# Side-chain changes in a nanobody against SecB

The target was the protein-export protein SecB: MTNGNGTPPEAAPPPQLNVLAQYTKDLSFENPNAPASLAPQPQQPAINIQINVGAKALAENEYEVTLSIEGKAEGASSLIFSFELQYAGVFRIVNVPQENLHPLVMIECPRLLFPFAREIIATAVRDGGFPPLMLDPVDFVGLYRQNMDRQAAEAQQASPN

The starting nanobody, numbered sequentially along its chain, was: EVQLVESGGGVVQPGGSLRLSCAASGFTISGAVMFWYRQAAGIERELIAAILPLFPPTYVDSVKGRFTISRDNSENTMYLQMNSLRAEDTGLYYCARPKGIPPQKDEKIELIWGQGTLVTVSS

Here is the predicted structure of the unmutated complex.
């Protein structure tokens, strides 16, 4: 685009997202049936993972986003191990209108936290005496969509007050 | 008042193209997270595409490579370009955005919906 012809007359500054801090808020790992839990299992354990995203405003343009990951590995008749992780970051978000902040915080911020949370969990499971559990990448748009789809279905069933 | 109005739906043969529009009012589309959903008869609404402020758009596998989400900030309008349409793409297409309430203790997430525009892919 040539000078003066391609400049939008009222271009707003682009959205920006900065990570100011990252930290573990809570980490637990349980191996309650050790050492028996470390014996070879007759079949691959069932692994169930739940992921939740929470957010809290700290100041103007600053939000703490917490990625909560809970998991259990269950054998045929007993728990093998379980873990809970709350991993968080403080994010500064500018040039985003207030009405657009919630989905940005709930989708883009946890995407940035996940690689760290994944490594923390893998290490905790390995230190528990098991092969490391490498969580698959999370589709945070899909996770957000699942919550939106469930809420939309509930709203369609409910009468407005 | 936030409103979303879809248009551009119609009847098209398999392999054809349509461009859907979602005109937004009451908020600025620049910097917004916005969605396209579709609903086939007897099925729940399915999120098919999302446009994000900081990351590339995302698509479900069934439309990836065929559909393109975009926005025109000067017209405050989001688009869905649909190419290589198939019979299974038939349905009611909605644009939606999350209600932009600042993050709170309450984790409930609400959507603001348009009225929908019908796409029929048939020979």
């Amino acid at each position: 685009m040539t000078n003066g012809n391609g400049t939008p007359p009222e271009a707003a500054p682009p959205p920006q997202l900065n990570v100011l801090a990252q930290y573990t808020k809570d980490l637990s790992f349980e191996n309650p049936n050790a050492p028996a839990s470390l014996a070879p299992q007759p079949q691959q354990p069932a692994i169930n993972i739940q992921i939740n995203v929470g957010a809290k405003a700290l100041a103007e343009n600053e939000y703490e986003v917490t990625l909560s990951i809970e998991g259990k590995a269950e054998g045929a008749s007993s728990l093998i191990f379980s873990f809970e992780l709350q991993y968080a970051g403080v994010f500064r978000i500018v040039n985003v209108p207030q009405e657009n902040l919630h989905p940005l915080v709930m989708i883009e911020c946890p995407r940035l936290l996940f690689p760290f949370a994944r490594e923390i969990i893998a290490t905790a499971v390995r230190d528990g005496g098991f092969p490391p559990l490498m969580l698959d990448p999370v589709d945070f748009v899909g996770l957000y969509r699942q919550n939106m789809d469930r809420q939309a279905a509930e709203a369609q069933q409910a009468s407005p007050n | 008042e936030v409103q979303l109005v879809e248009s551009g739906g119609g009847v098209v043969q398999p392999g054809g193209s349509l461009r859907l529009s979602c005109a937004a009012s009451g908020f600025t589309i620049s910097g917004a997270v916005m969605f396209w959903y579709r609903q086939a008869a007897g099925i729940e609404r399915e999120l098919i595409a999302a446009i994000l402020p900081l990351f590339p758009p995302t698509y479900v596998d069934s439309v990836k490579g065929r559909f393109t989400i975009s926005r025109d900030n000067s017209e405050n309008t989001m688009y869905l370009q649909m190419n290589s349409l198939r019979a299974e793409d038939t349905g009611l297409y909605y644009c939606a955005r999350p209600k932009g309430i600042p993050p709170q203790k309450d984790e409930k997430i609400e959507l603001i919906w348009g009225q929908g525009t019908l796409v029929t892919v048939s020979s």

All structures and outcomes here were predicted by computation, and none was checked in the laboratory.

## 1. L52A

Alanine replaced Leu52 in the nanobody's CDR2. The leucine's contacts were unknown because the starting design could not be placed reliably on SecB. The change was predicted to be damaging, so the start remained the working design. The variant's placement was also uncertain, leaving the result unexplained.

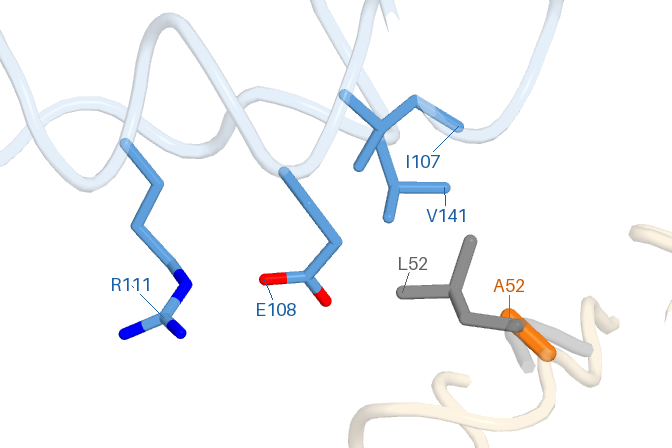
L52A near SecB Ile107, Glu108, Arg111 and Val141, with the old side chain gray, the new one orange and target residues blue. Here and below, any dashes link polar atoms that lie close in one sampled model; the description keeps to bonds found in a majority of the models.

## 2. T28A

CDR1 Thr28, whose partners were likewise unknown, became alanine. The prediction was that this was damaging, and it was dropped. No dependable complex emerged to show why.

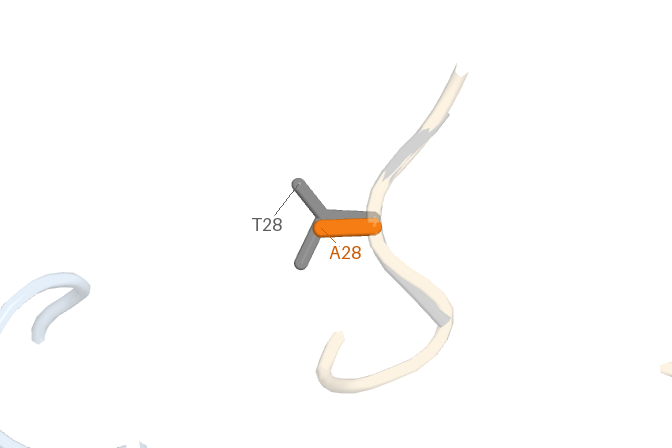
T28A, with the old binder laid onto the new pose.

## 3. I109S

In CDR3, serine replaced Ile109, which had no assignable contacts. Predicted to be advantageous, this variant became the working design. It could now be placed on SecB, but Ser109 made no lasting contact, so its interactions did not explain the gain.

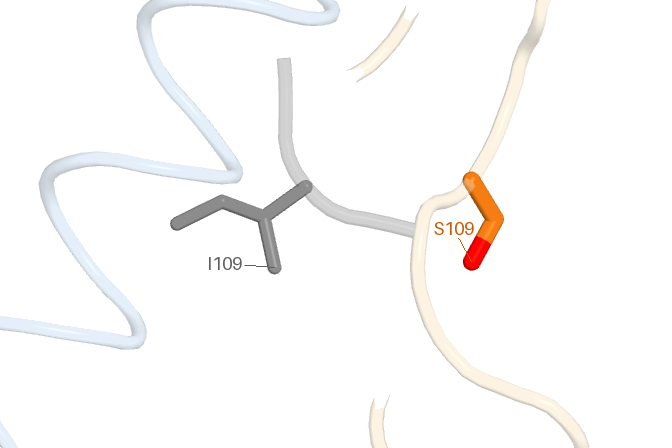
I109S, with the old binder superimposed on the new pose.

## 4. P53G/Q104D

CDR2 Pro53, which rested against SecB Leu104, became glycine, while CDR3 Gln104, which had no regular partner, became aspartate. The pair was predicted to be advantageous and was carried forward.

The Gly53 backbone hydrogen-bonded to SecB Glu108, and Asp104 lay against SecB Lys56 and Ala57. Nanobody Ile101 also reached SecB His102, and nanobody Pro103 met SecB Tyr63 and Leu101, although CDR1 lost contacts with SecB Asn100 and Ile107. Glycine may have helped through its flexibility and a backbone NH that proline lacks, while aspartate may have suited the positive lysine. Neither change could be credited alone.

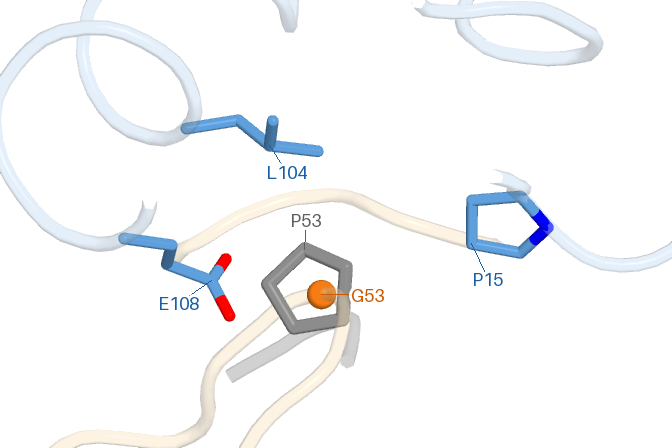
P53G beside SecB Pro15, Leu104 and Glu108.

## 5. P102T

Threonine replaced CDR3 Pro102, which only grazed SecB His102. The change was predicted to be severely damaging and was discarded. The complex became uncertain, suggesting that the proline's rigid ring had helped shape the loop.

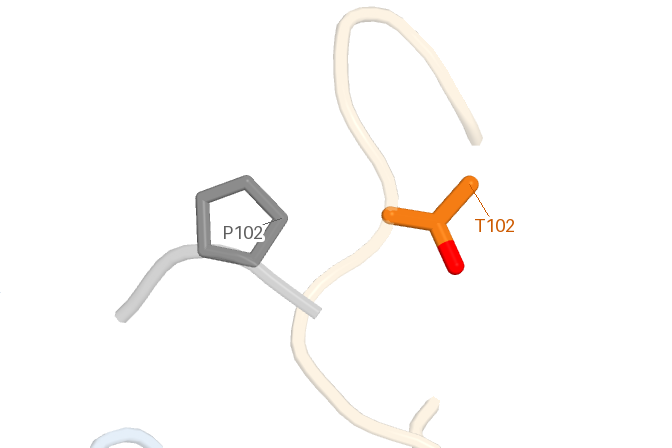
P102T, with the variant laid onto the earlier design's pose.

## 6. P103Y

Nanobody Pro103, nestled among SecB Tyr63, Leu101, His102 and Val105, became tyrosine. With this change predicted to be damaging, proline stayed. Tyr103 found no stable partner and nanobody Asp104 left SecB Lys56, though nanobody Ser30 regained a backbone hydrogen bond to SecB Asn100. The aromatic ring was probably too large for the proline's niche.

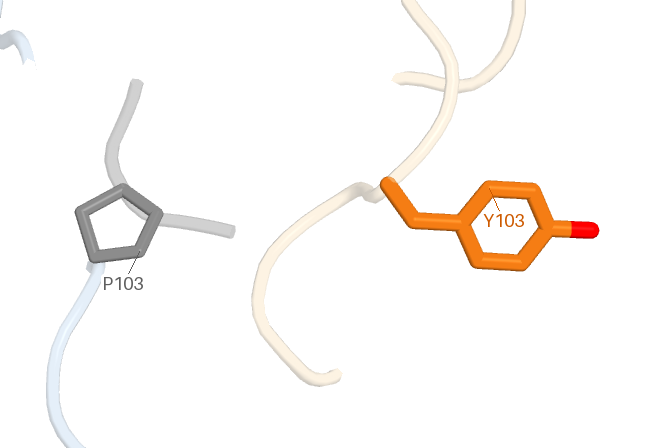
P103Y, with the old binder overlaid on the new pose.

## 7. G31A/F35Y

In CDR1, alanine replaced Gly31, which brushed SecB Pro15, Asn100 and Leu104, and tyrosine replaced Phe35, which leaned on SecB Tyr144. Together they were predicted to be highly damaging, and neither was kept. The variant had no reliable placement. Either the added methyl or the added hydroxyl might have been hard to accommodate.

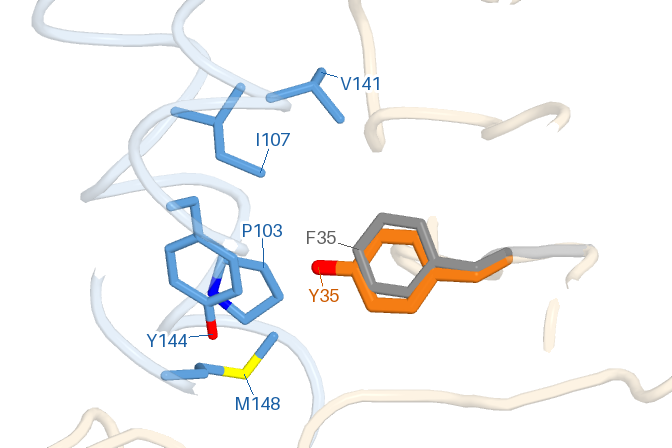
F35Y laid onto the earlier pose, near SecB Pro103, Ile107, Val141, Tyr144 and Met148.

## 8. V33W

CDR1 Val33, in contact with SecB Pro103, became tryptophan. The predicted effect was damaging, and the working design stood. The nanobody adopted a different pose, with Trp33 against SecB Pro15, Gln16, Leu17 and Leu104 and hydrogen-bonded to SecB Glu108. The bulky indole apparently gained these contacts at the expense of a better overall arrangement.

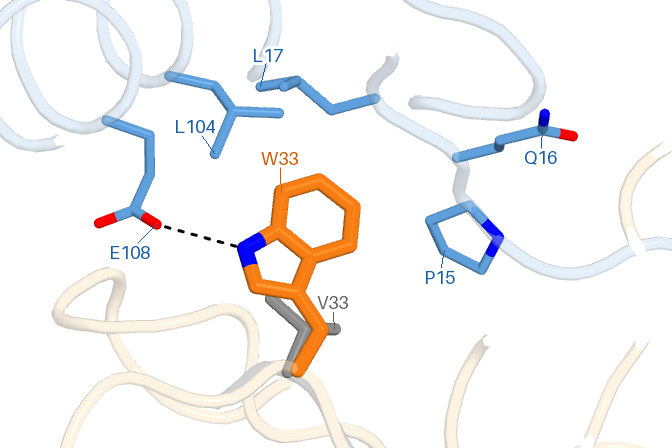
V33W near SecB Pro15, Gln16, Leu17, Leu104 and Glu108, with the old binder laid onto the new pose.

## 9. P98V

Valine replaced CDR3 Pro98, which sat against SecB Pro103 and Tyr144. This was predicted to be advantageous and entered the working design.

Val98 kept both partners, while hydrogen bonds involving backbone atoms appeared elsewhere: nanobody Ser30, Asp104 and Ser109 bonded to SecB Asn100, Ala57 and Gln151, respectively. Valine plausibly preserved the nonpolar contact while freeing the loop to settle more closely.

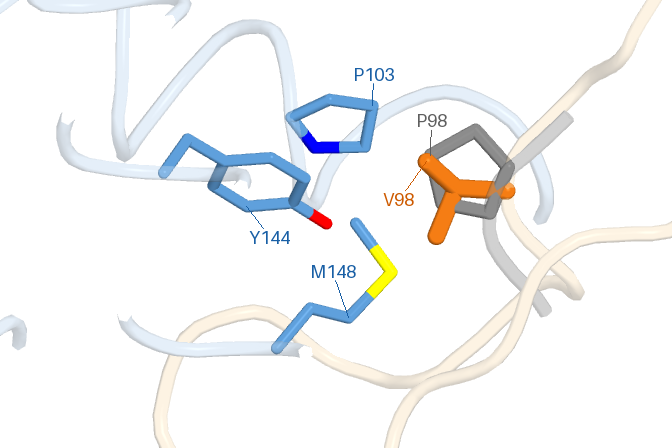
P98V beside SecB Pro103, Tyr144 and Met148.

## 10. F55W/P56L

CDR2 Phe55 became tryptophan and Pro56 became leucine. The phenylalanine had lain against SecB Glu108, Arg111 and Leu112, its backbone hydrogen-bonded to the glutamate, while the proline skimmed the arginine. Predicted to be strongly damaging, the pair was set aside. No trustworthy pose remained, perhaps because the larger ring crowded the site or the loop needed its proline.

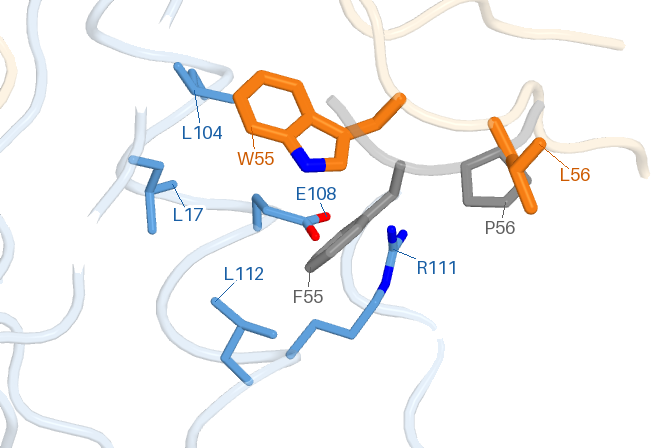
F55W/P56L near SecB Leu17, Leu104, Glu108, Arg111 and Leu112.

## 11. V98G/I101L

In CDR3, glycine replaced Val98, which touched SecB Pro103 and Tyr144, and leucine replaced Ile101, which touched SecB His102. The combination was predicted to be very damaging and was not retained. Its contacts could not be assigned. Glycine removed nonpolar bulk that both proline and valine had supplied, but the reshaped side chain at 101 could also have been responsible.

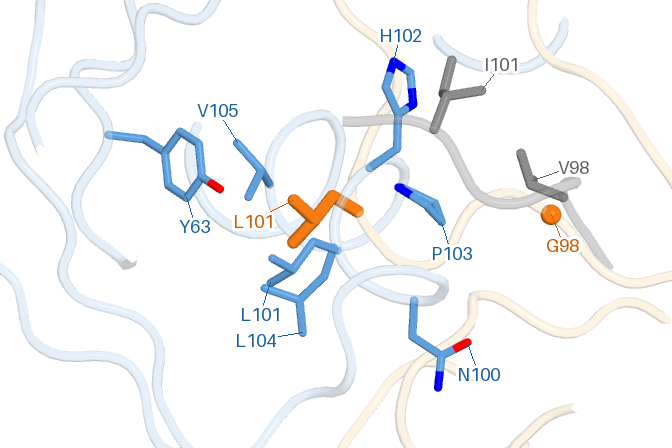
V98G/I101L laid onto the earlier pose, near SecB Tyr63 and Asn100 through Val105.

## 12. F35E/T58V

Nanobody Phe35, by now in light contact with SecB Val141, became glutamate. Nanobody Thr58, which brushed SecB Arg111 and Val141, became valine. Both were dropped after a severely damaging predicted outcome. The complex was poorly defined, possibly because a charge had entered nonpolar surroundings or because the threonine hydroxyl was needed.

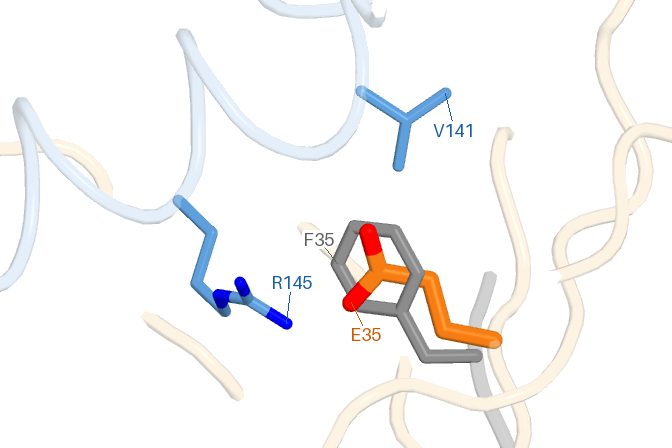
F35E near SecB Val141 and Arg145.

## 13. L52I

Nanobody Leu52, which rested on SecB Glu108, became its isomer isoleucine. This was predicted to be highly damaging, so leucine stayed. The variant could not be positioned with confidence. Since alanine had also fared poorly, the site probably needed leucine's shape: alanine is shorter, and isoleucine branches closer to the backbone.

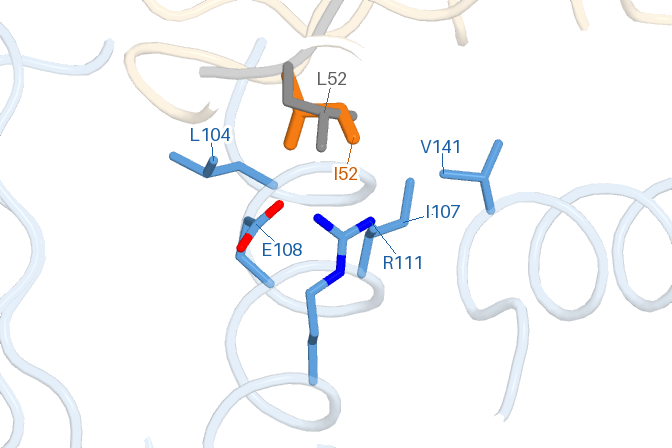
L52I among SecB Leu104, Ile107, Glu108, Arg111 and Val141.

## 14. K105F

Phenylalanine replaced CDR3 Lys105, which had no persistent target contact. The change was predicted to be strongly damaging and was left out.

Phe105 met SecB Ala55, Lys56, Tyr63, His102, Val105 and Met106, with a backbone hydrogen bond to the histidine, and CDR2 gained contacts too. However, nanobody Pro103 lost SecB Tyr63 and Leu101, and nanobody Ser30 lost its bond to SecB Asn100. The new ring may have competed for a patch that the proline already filled well.

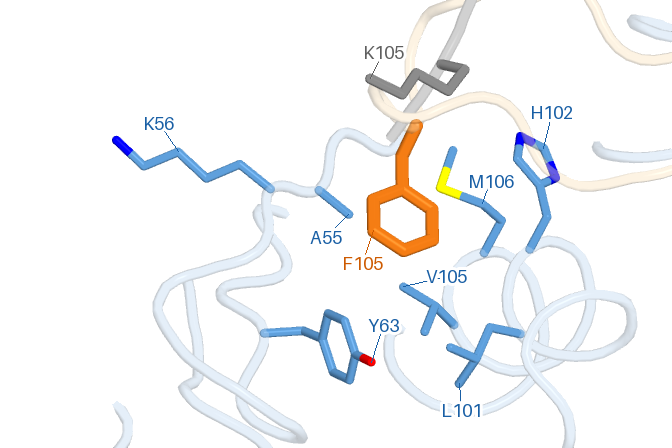
K105F among SecB Ala55, Lys56, Tyr63, Leu101, His102, Val105 and Met106.

## 15. S109I

Nanobody Ser109, which now touched SecB Met148 and hydrogen-bonded to SecB Gln151 through backbone and side chain, reverted to isoleucine. The reversal was predicted to be advantageous and was kept.

Ile109 retained the backbone bond and lay against SecB His102, Tyr144 and Met148, although nanobody Asp104 lost its hydrogen bond to SecB Ala57. Serine had been preferred in trial 3, so the intervening changes may have positioned the loop where a larger nonpolar side chain could help.

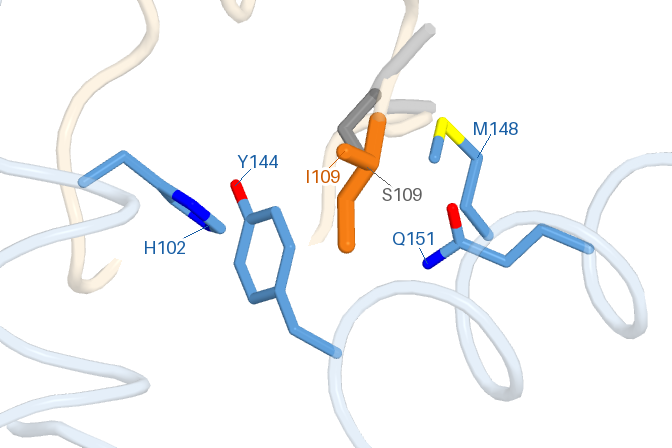
S109I beside SecB His102, Tyr144, Met148 and Gln151.

## 16. A32D/I109L

Aspartate replaced CDR1 Ala32, which abutted SecB Asn100, and leucine replaced nanobody Ile109, which contacted SecB His102, Tyr144, Met148 and Gln151. The predicted effect was very damaging, leaving the working design unchanged. No reliable complex was obtained. Burying a charge at 32 or altering the branching at 109 might each have contributed.

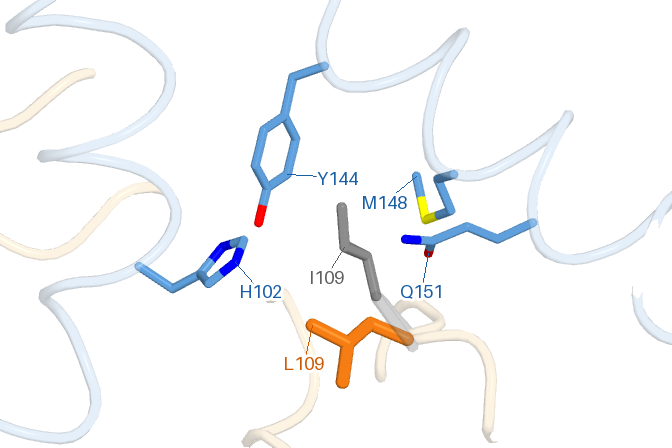
I109L laid onto the earlier pose, near SecB His102, Tyr144, Met148 and Gln151.

## What SecB wants from a binder

The best design came from trial 15. It differed from the start by P53G/P98V/Q104D, ranked far above it and had a confidently predicted interface.

Its sequence was: EVQLVESGGGVVQPGGSLRLSCAASGFTISGAVMFWYRQAAGIERELIAAILGLFPPTYVDSVKGRFTISRDNSENTMYLQMNSLRAEDTGLYYCARVKGIPPDKDEKIELIWGQGTLVTVSS

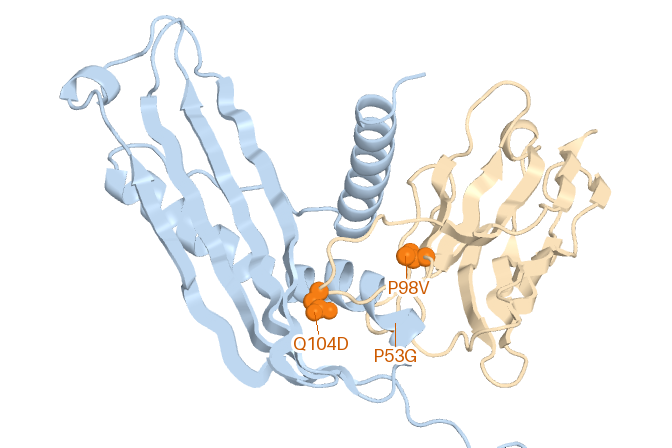
The final complex, with SecB pale blue, the nanobody pale orange and side chains that differ from the start as orange spheres.

The predictions favored a CDR2 that offered backbone hydrogen bonds from Gly53, Leu54 and Phe55 to SecB Glu108, with leucine at 52 and the nonpolar side chains at 54 and 55 covering nearby target leucines. Nanobody Thr28, Ser30 and Arg97 hydrogen-bonded to SecB Asn100, beside compact residues at binder positions 32 and 33.

In CDR3, they favored valine at 98 against SecB Pro103 and Tyr144, isoleucine at 101 against SecB His102, prolines at 102 and 103, and aspartate at 104 beside SecB Lys56. In that setting, isoleucine at 109 was preferred against SecB Tyr144 and Met148.

The predictions argued against large aromatic rings at binder positions 33, 103 and 105, and against shortening or rebranching Leu52. Acidic residues at 32 and 35 and glycine at 98 were also suspect, though tried only in pairs. Extra contacts did not pay when they displaced interactions that already fitted.